# A nanobody against TusB, one step at a time

The starting design was a 117-residue nanobody (VHH) set against the sulfurtransferase complex subunit TusB from Thalassotalea. All structures and binding effects described here were computed, and none was measured. Residues are numbered sequentially along each chain, not by an antibody scheme.

Target sequence: MANLHIIRSSGFTHGKLQQCLATVIDDDAILLIDDGVYNLNHPELLKVIGSRPLFALEEHVIARGLTPSRSEVKYCDYNKFVALTLDADKVITWQ

Starting nanobody: QVQLQESGGGLVQPGGSLRLSCAASGSTFNILLMGWYRQAPGKQRELVAAIFYDGGTSYADSVKGRFTISRDNAKNTVYLQMNSLKPEDTAVYYCTAIVYGQSGKYWGQGTQVTVSS

Here is the predicted structure of the unmutated complex.
């Protein structure tokens, strides 16, 4: 019943990661897709890793040459992606 | 702000085929996914298939290999091709759309599919 925040851009090139992190409340979850998966190595995300549900679309991780290796991250397929969007109260996109 | 109109339901014998259509109207804004849910009497709605903005697809295990979701972006329409239909596929099929933003979940009114000999 929390919000789902979808981050589609890299915090290395855009300010959306920092904006999202300043906005999330309660049990809000974060899902990384597209270039947002580069945030898996971003220092600002790593500072708070493990403090809330964090997902990454595995297809996009692998497509960008990244390794889905962080135990604090749930790497998901499209089935889980659709479940996350339907379970969320609102879906908010940072792109 | 988005209206969804389903069509293509009906009565079919086991082993038969139907093609459902869902046309989206109202806004041409950022659709994250479109898809199909079904609800049989006395049961909860369940996901059947979804197609995402990037072409990714999701299918329930019970329909995998029998149902195919596709999209015609020029018509803002998704299709569900349902082959090898079984009596347990009998349900009302609802089109759904999820769009980016705070108000983001929309449902159609449903179309009945009945698989019976």
């Amino acid at each position: 019943m929390a919000n789902l925040h979808i981050i589609r851009s890299s915090g290395f090139t855009h300010g959306k990661l920092q904006q999202c992190l300043a906005t999330v409340i309660d049990d809000d979850a974060i899902l990384l897709i597209d270039d947002g998966v580069y945030n898996l190595n971003h220092p600002e995300l790593l500072k708070v890793i493990g403090s809330r549900p964090l997902f990454a679309l595995e297809e996009h991780v692998i497509a960008r040459g990244l390794t889905p290796s962080r135990s604090e991250v749930k790497y998901c397929d499209y089935n889980k992606f659709v479940a996350l969007t339907l379970d969320a109260d609102k879906v908010i996109t940072w792109q | 702000q988005v209206q969804l109109q389903e069509s293509g339901g009906g009565l079919v014998q086991p082993g038969g085929s139907l093609r459902l259509s869902c046309a989206a109207s109202g806004s041409t804004f950022n659709i994250l996914l479109m898809g199909w849910y079904r609800q049989a009497p006395g049961k909860q709605r369940e996901l059947v298939a979804a197609i995402f903005y990037d072409g990714g697809t999701s299918y329930a295990d019970s329909v995998k290999g029998r149902f195919t979701i596709s999209r015609d972006n020029a018509k803002n329409t998704v299709y569900l091709q349902m082959n090898s239909l079984k009596p347990e596929d009998t349900a009302v099929y609802y089109c759904t759309a999820i769009v980016y933003g705070q108000s983001g979940k929309y449902w159609g009114q449903g179309t009945q599919v009945t698989v019976s000999s």

The nanobody lay across a helical face of the target that included Y78, F81, V82, T85 and L86. CDR1 residues L32 and L33, framework residues Y37 and L47, CDR2 residue F52 and CDR3 residue I98 covered this face. On one side, the binder's Y53, D54 and S58 made hydrogen bonds to target D34, to H60 and Y78, and to N79, respectively. On the other, binder Y100 rested on target T93, while binder K105 hydrogen-bonded to the target backbone at T85, L86 and A88.

Each step made one or more substitutions, always in the binder, and was compared with the running best.

## The helical face and the loops around it

Step 1 made L33→Y in CDR1, which seemed in the prediction to help binding. Leucine had touched only target V82. Tyrosine kept that contact, reached target T85 and hydrogen-bonded to it, although binder I98 lost its own contact with T85. A ring tipped with a hydroxyl probably suited a spot where a nonpolar side chain lay beside a polar one. This variant became the running best.

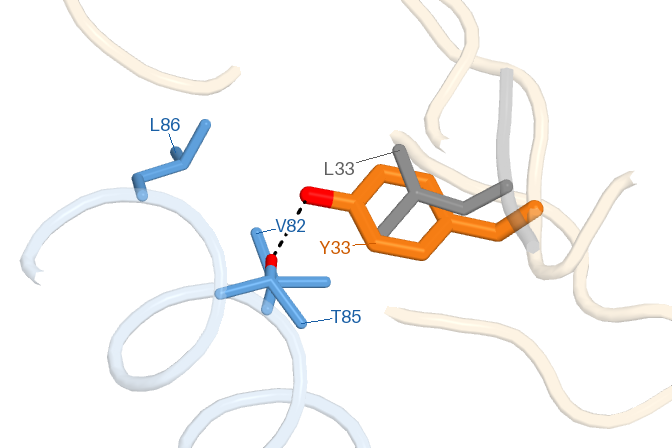
L33→Y near target V82, T85 and L86, with the old side chain in gray, the new one in orange and target residues in blue. Each close-up shows one of several predicted models, with close polar atoms joined by dashes; the text counts only contacts that most of the models share.

Step 2 combined Y53→H, G56→A and S103→A, and predicted binding worsened. Histidine retained the hydrogen bond to target D34 but not tyrosine's contact with target I33. A56 settled against target Y78, and A103 lost serine's faint contact with target K90 and V91. Elsewhere, CDR3 gained contacts while binder S58 drew away from target Y78 and N79. Poorer CDR2 packing may have been the cost, but no single substitution could be blamed, and none was kept.

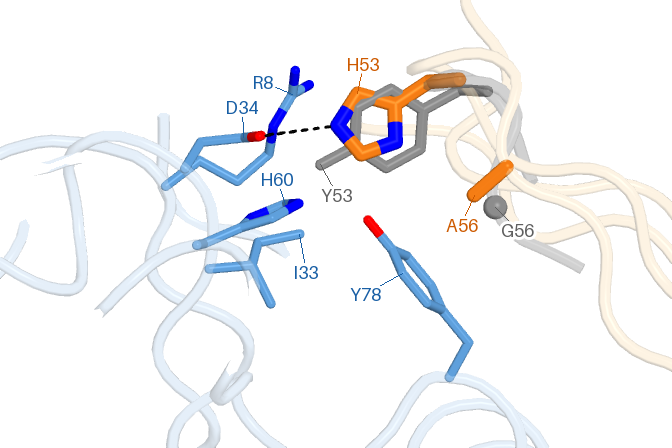
Y53→H and G56→A with target R8, I33, D34, H60 and Y78.

With S103→E alone in step 3, predicted binding stayed about where it was. Serine had only grazed target K90 and V91, and glutamate found no lasting partner despite the nearby lysine. The running best was unchanged.

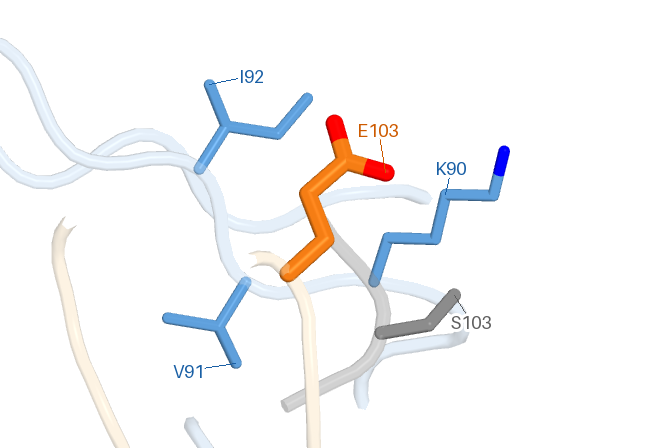
S103→E beside target K90, V91 and I92.

The L32→R variant of step 4 was predicted to bind far worse. Leucine had rested against target F81, whereas with arginine the complex could not be placed reliably. A likely explanation was the cost of burying a charge against a nonpolar surface. Leucine stayed.

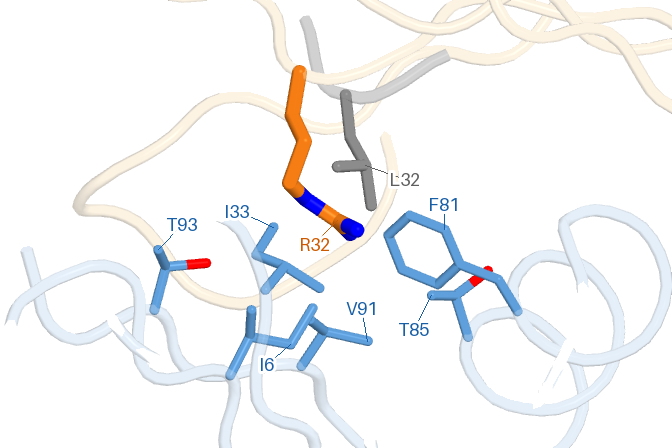
L32→R among target I6, I33, F81, T85, V91 and T93.

In step 5, F29→D left predicted binding essentially unaltered, and it was not adopted. Neither residue made consistent contact with the target, which probably explained why such a drastic chemical change mattered so little.

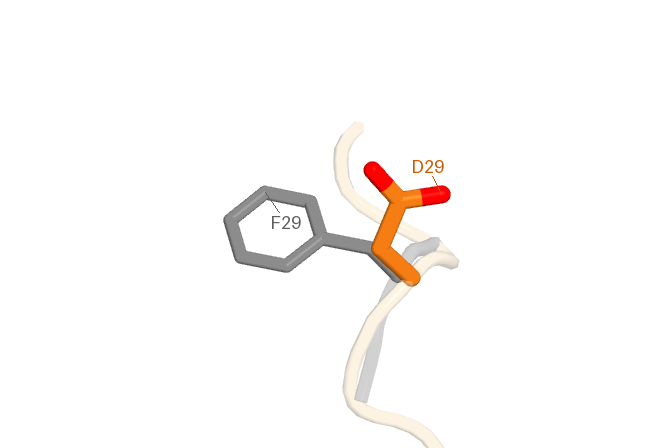
F29→D, with no target residue near enough to be drawn.

## CDR2 and the neighborhood of target Y78 and T85

Step 6 introduced S58→A, which appeared to help binding in the model. Serine had lain against target Y78 and N79 and hydrogen-bonded to N79. Alanine kept both contacts without the bond, so the contacts alone did not explain the gain. A hydroxyl must give up water to enter an interface, and this one may not have repaid that cost. A58 joined Y33 in the running best.

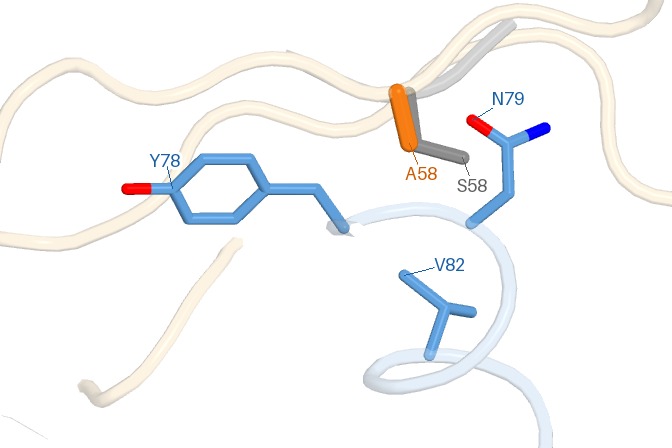
S58→A next to target Y78, N79 and V82.

Step 7 brought D54→R, and modelled binding weakened. Aspartate had hydrogen-bonded to target H60 and Y78. Arginine instead formed a salt bridge with target D34, while pressing close to the like charge of target R8. Binder Y53 also lost its hydrogen bond to D34 and its contacts with target R8 and I33. The salt bridge apparently could not make up for the disrupted network, and aspartate was retained.

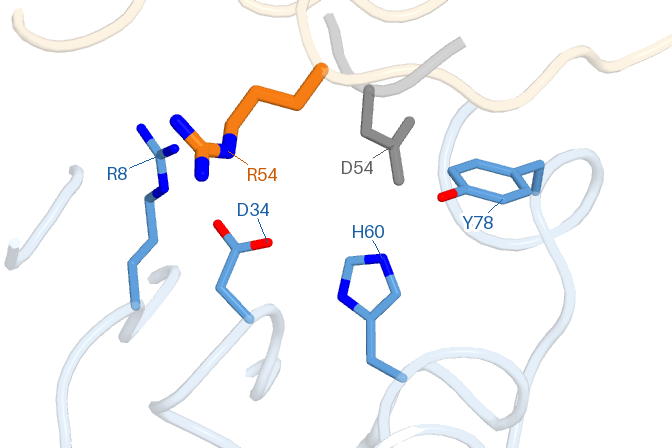
D54→R with target R8, D34, H60 and Y78.

With I98→E in step 8, predicted binding held roughly level. Isoleucine had touched target L86, and glutamate touched target T85 instead. Binder K105 lost its bonds to the target backbone at L86 and A88. The contacts did not show why those losses were tolerated. The substitution was not carried forward.

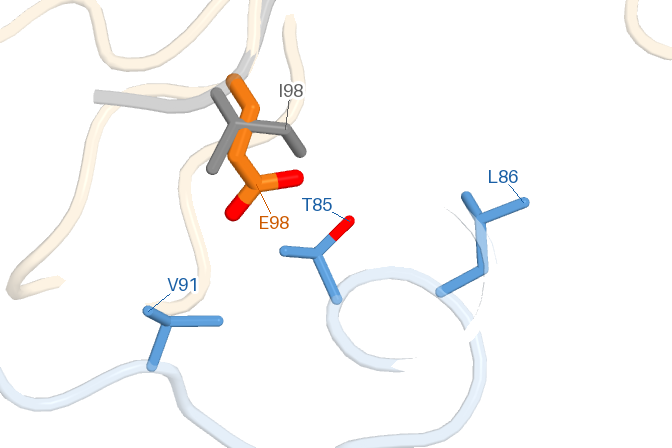
I98→E near target T85, L86 and V91.

The Y33→S variant of step 9 was judged a weaker binder in the prediction. Tyrosine's contacts with target V82 and T85 disappeared, along with its hydrogen bond. Serine offered a hydroxyl too, but presumably lacked the reach to use it. Tyrosine remained.

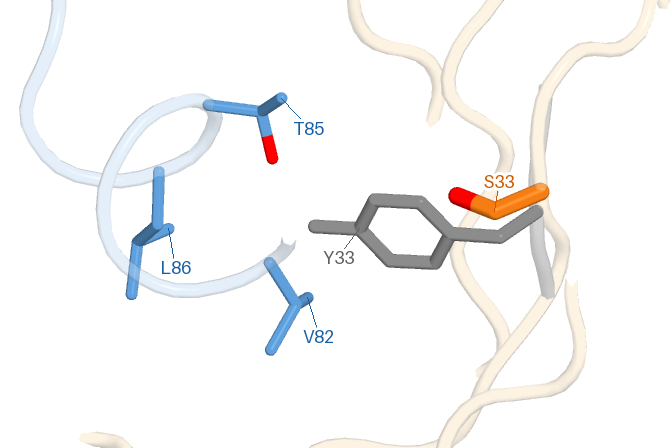
Y33→S facing target V82, T85 and L86.

Placed in the running best in step 10, G56→Y shifted predicted binding sharply downward. Glycine had just brushed target Y78. Tyrosine lay against Y78 and hydrogen-bonded to target E59, but binder Y53 lost its packing against target D34. The bulky ring may have strained or displaced a loop that relied on glycine's flexibility. Despite the added contacts, it was discarded.

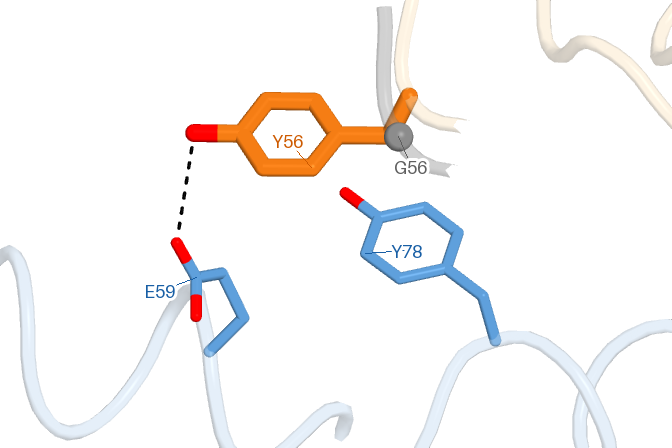
G56→Y beside target E59 and Y78.

## The polar flanks and the aromatic center

Step 11 made D54→P, I98→W and K105→P, which together seemed to hurt predicted binding badly. P54 lost the bonds to target H60 and Y78, and binder Y53 again lost its bond to target D34. P105 gave up all of lysine's bonds to the target backbone. Tryptophan spread across target T85, L86 and V91, but its own effect could not be separated. Losing polar anchors on both flanks was a plausible cause, and the set was dropped.

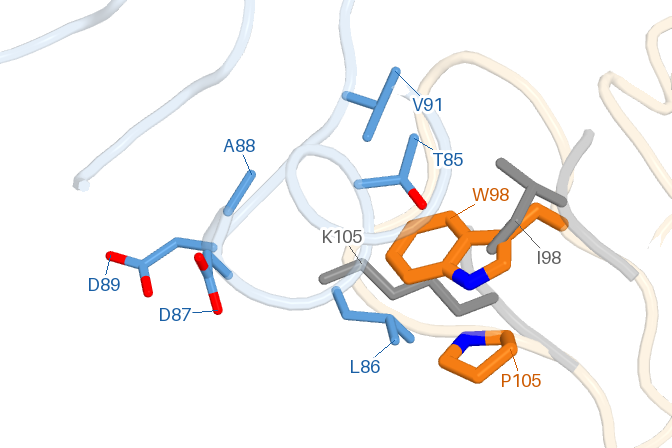
K105→P and I98→W with target T85, L86, D87, A88, D89 and V91.

Step 12 grouped Y33→P, D54→N and Y59→R, and computed binding worsened greatly. All three original residues had made hydrogen bonds: Y33 to target T85, D54 to target H60 and Y78, and Y59, through backbone, to target N79. The variant had no dependable bound arrangement, so the damage could not be traced to one position. The running best stood.

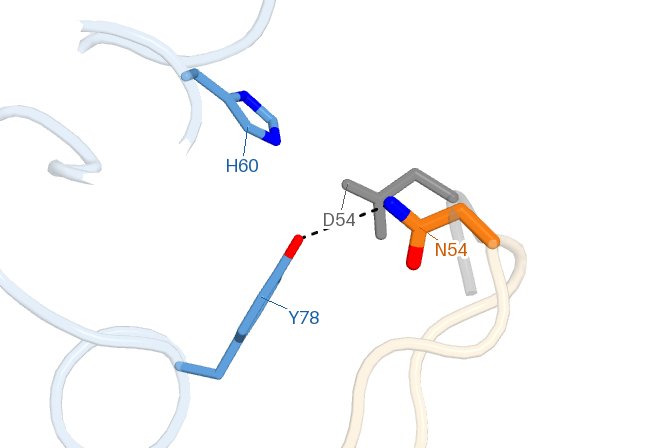
D54→N near target H60 and Y78.

With F52→Y in step 13, predicted binding fell steeply. Phenylalanine had nestled among target Y78, F81 and V82, and the tyrosine variant could not be positioned with confidence. The only addition was a hydroxyl, which suggested a snug, nonpolar site with no room or partner for it. Phenylalanine was kept.

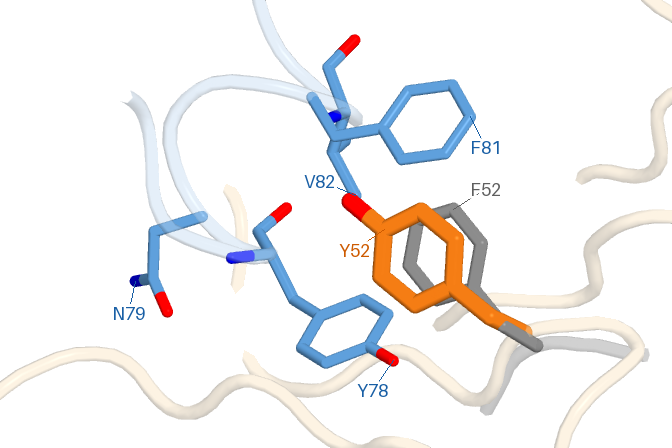
F52→Y, with the variant laid onto the earlier design's pose, among target Y78, N79, F81 and V82.

## The target's strands and the adjoining nonpolar patch

The variant of step 14 carried I98→L, Y100→F and S103→E, and its predicted binding was far better. Position 98 moved from target L86 to T85 and V91. Y100 had by then been touching target R8 and T93 and hydrogen-bonding to R8. Phenylalanine gave up that bond, kept both contacts and added target I33. E103 only skimmed target K90. Binder G101 gained a backbone hydrogen bond to T93, while binder Y53 lost contact with R8 and binder K105 lost its bond to L86.

CDR3 may have seated better against the strands. Since S103→E alone had been neutral in an earlier design, the other two substitutions were the likelier contributors, but neither was isolated. All three entered the running best.

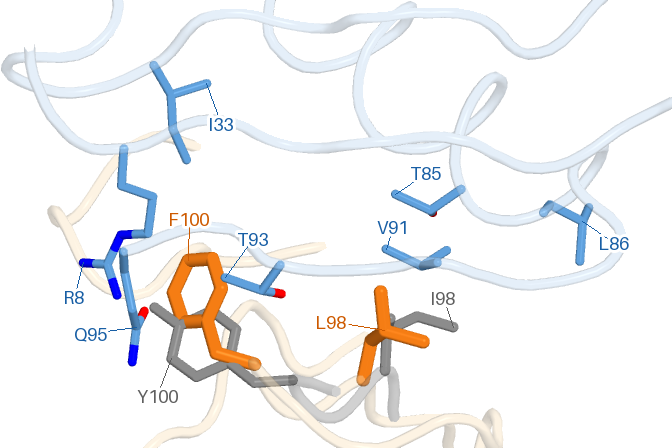
Y100→F and I98→L with target R8, I33, T85, L86, V91, T93 and Q95.

Step 15 made Q102→D, which seemed not to matter for predicted binding. Both residues sat at the fringe of target V91, probably too exposed for the charge to count. Glutamine stayed.

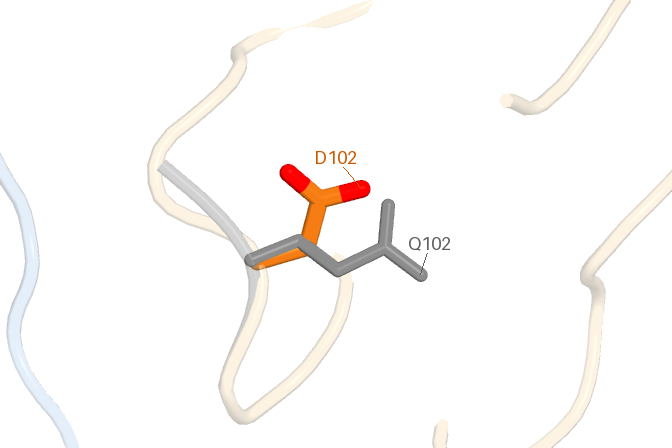
Q102→D, with no target residue close enough to appear.

Step 16 combined D54→Y, L98→M and F100→P, and modelled binding became much weaker. Y54 lost aspartate's bonds to target H60 and Y78, and binder Y53 came away from target I33 and D34. Methionine preserved leucine's contacts. Proline touched target V91 and T93 but no longer R8 or I33, and binder G101 gained a backbone bond with V91. The losses around positions 54 and 100 were the likelier causes, though they could not be told apart. None of the three was kept.

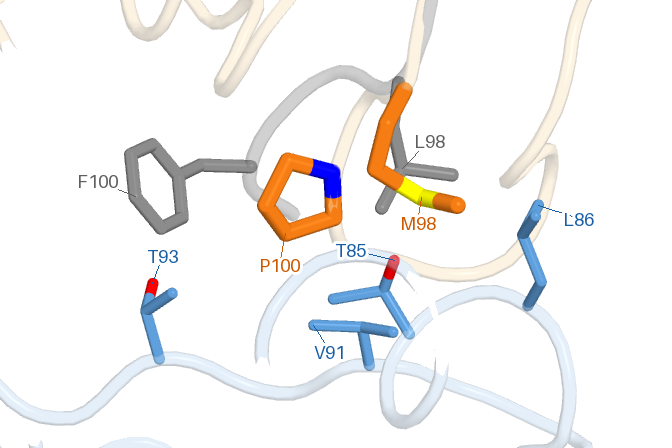
F100→P and L98→M, with the old binder laid onto the new pose, near target T85, L86, V91 and T93.

In step 17, L32→M left predicted binding about the same. Methionine kept the contact with target F81 and also reached target I6. Unlike arginine, it preserved the position's nonpolar character, which probably explained its tolerance. Leucine was retained.

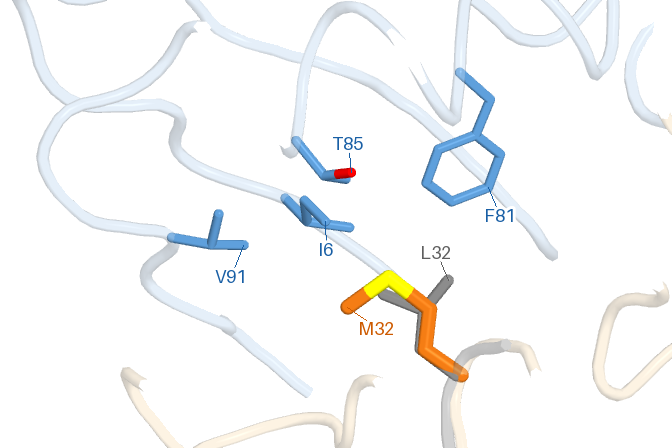
L32→M among target I6, F81, T85 and V91.

## The whole interface

The best design overall came from step 14 and carried L33→Y, S58→A, I98→L, Y100→F and S103→E. It was predicted to bind far better than the starting design, with a confidently modelled interface.

Final nanobody: QVQLQESGGGLVQPGGSLRLSCAASGSTFNILYMGWYRQAPGKQRELVAAIFYDGGTAYADSVKGRFTISRDNAKNTVYLQMNSLKPEDTAVYYCTALVFGQEGKYWGQGTQVTVSS

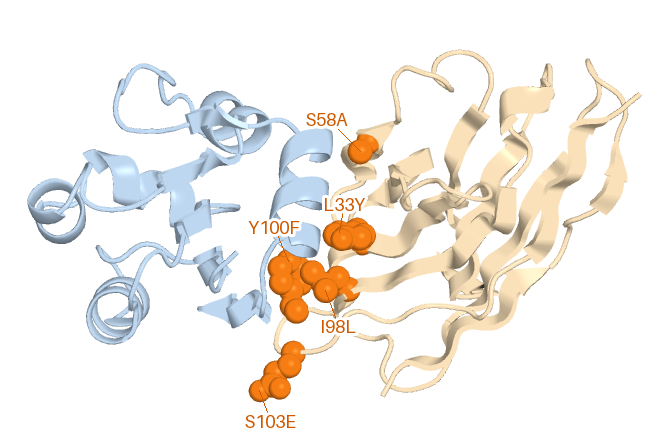
The whole final complex, with the target in pale blue, the binder in pale orange and the side chains that differ from the start as orange spheres.

The predictions favored nonpolar cover for the target's Y78, F81 and V82: phenylalanine at binder position 52, leucine or methionine at 32, and a small alanine at 58. At binder position 33, they favored a tyrosine long enough to span target V82 and T85. In CDR3, the best-ranked combination laid L98 and F100 over the target's T85, V91, T93, I33 and R8.

Polar contacts framed this center. Binder Y53 bonded to target D34, D54 to target H60 and Y78, and K105 to the target backbone. Every variant that replaced D54 fared worse in the predictions, although only arginine was tried alone. Binder positions 29, 102 and 103 accepted acidic residues with little predicted effect.

The predictions argued against arginine at binder positions 32 and 54, a hydroxyl on the ring at 52, a short serine at 33 and a bulky ring at 56. They also gave little reason to add a hydrogen bond or salt bridge if it came at the expense of the surrounding fit.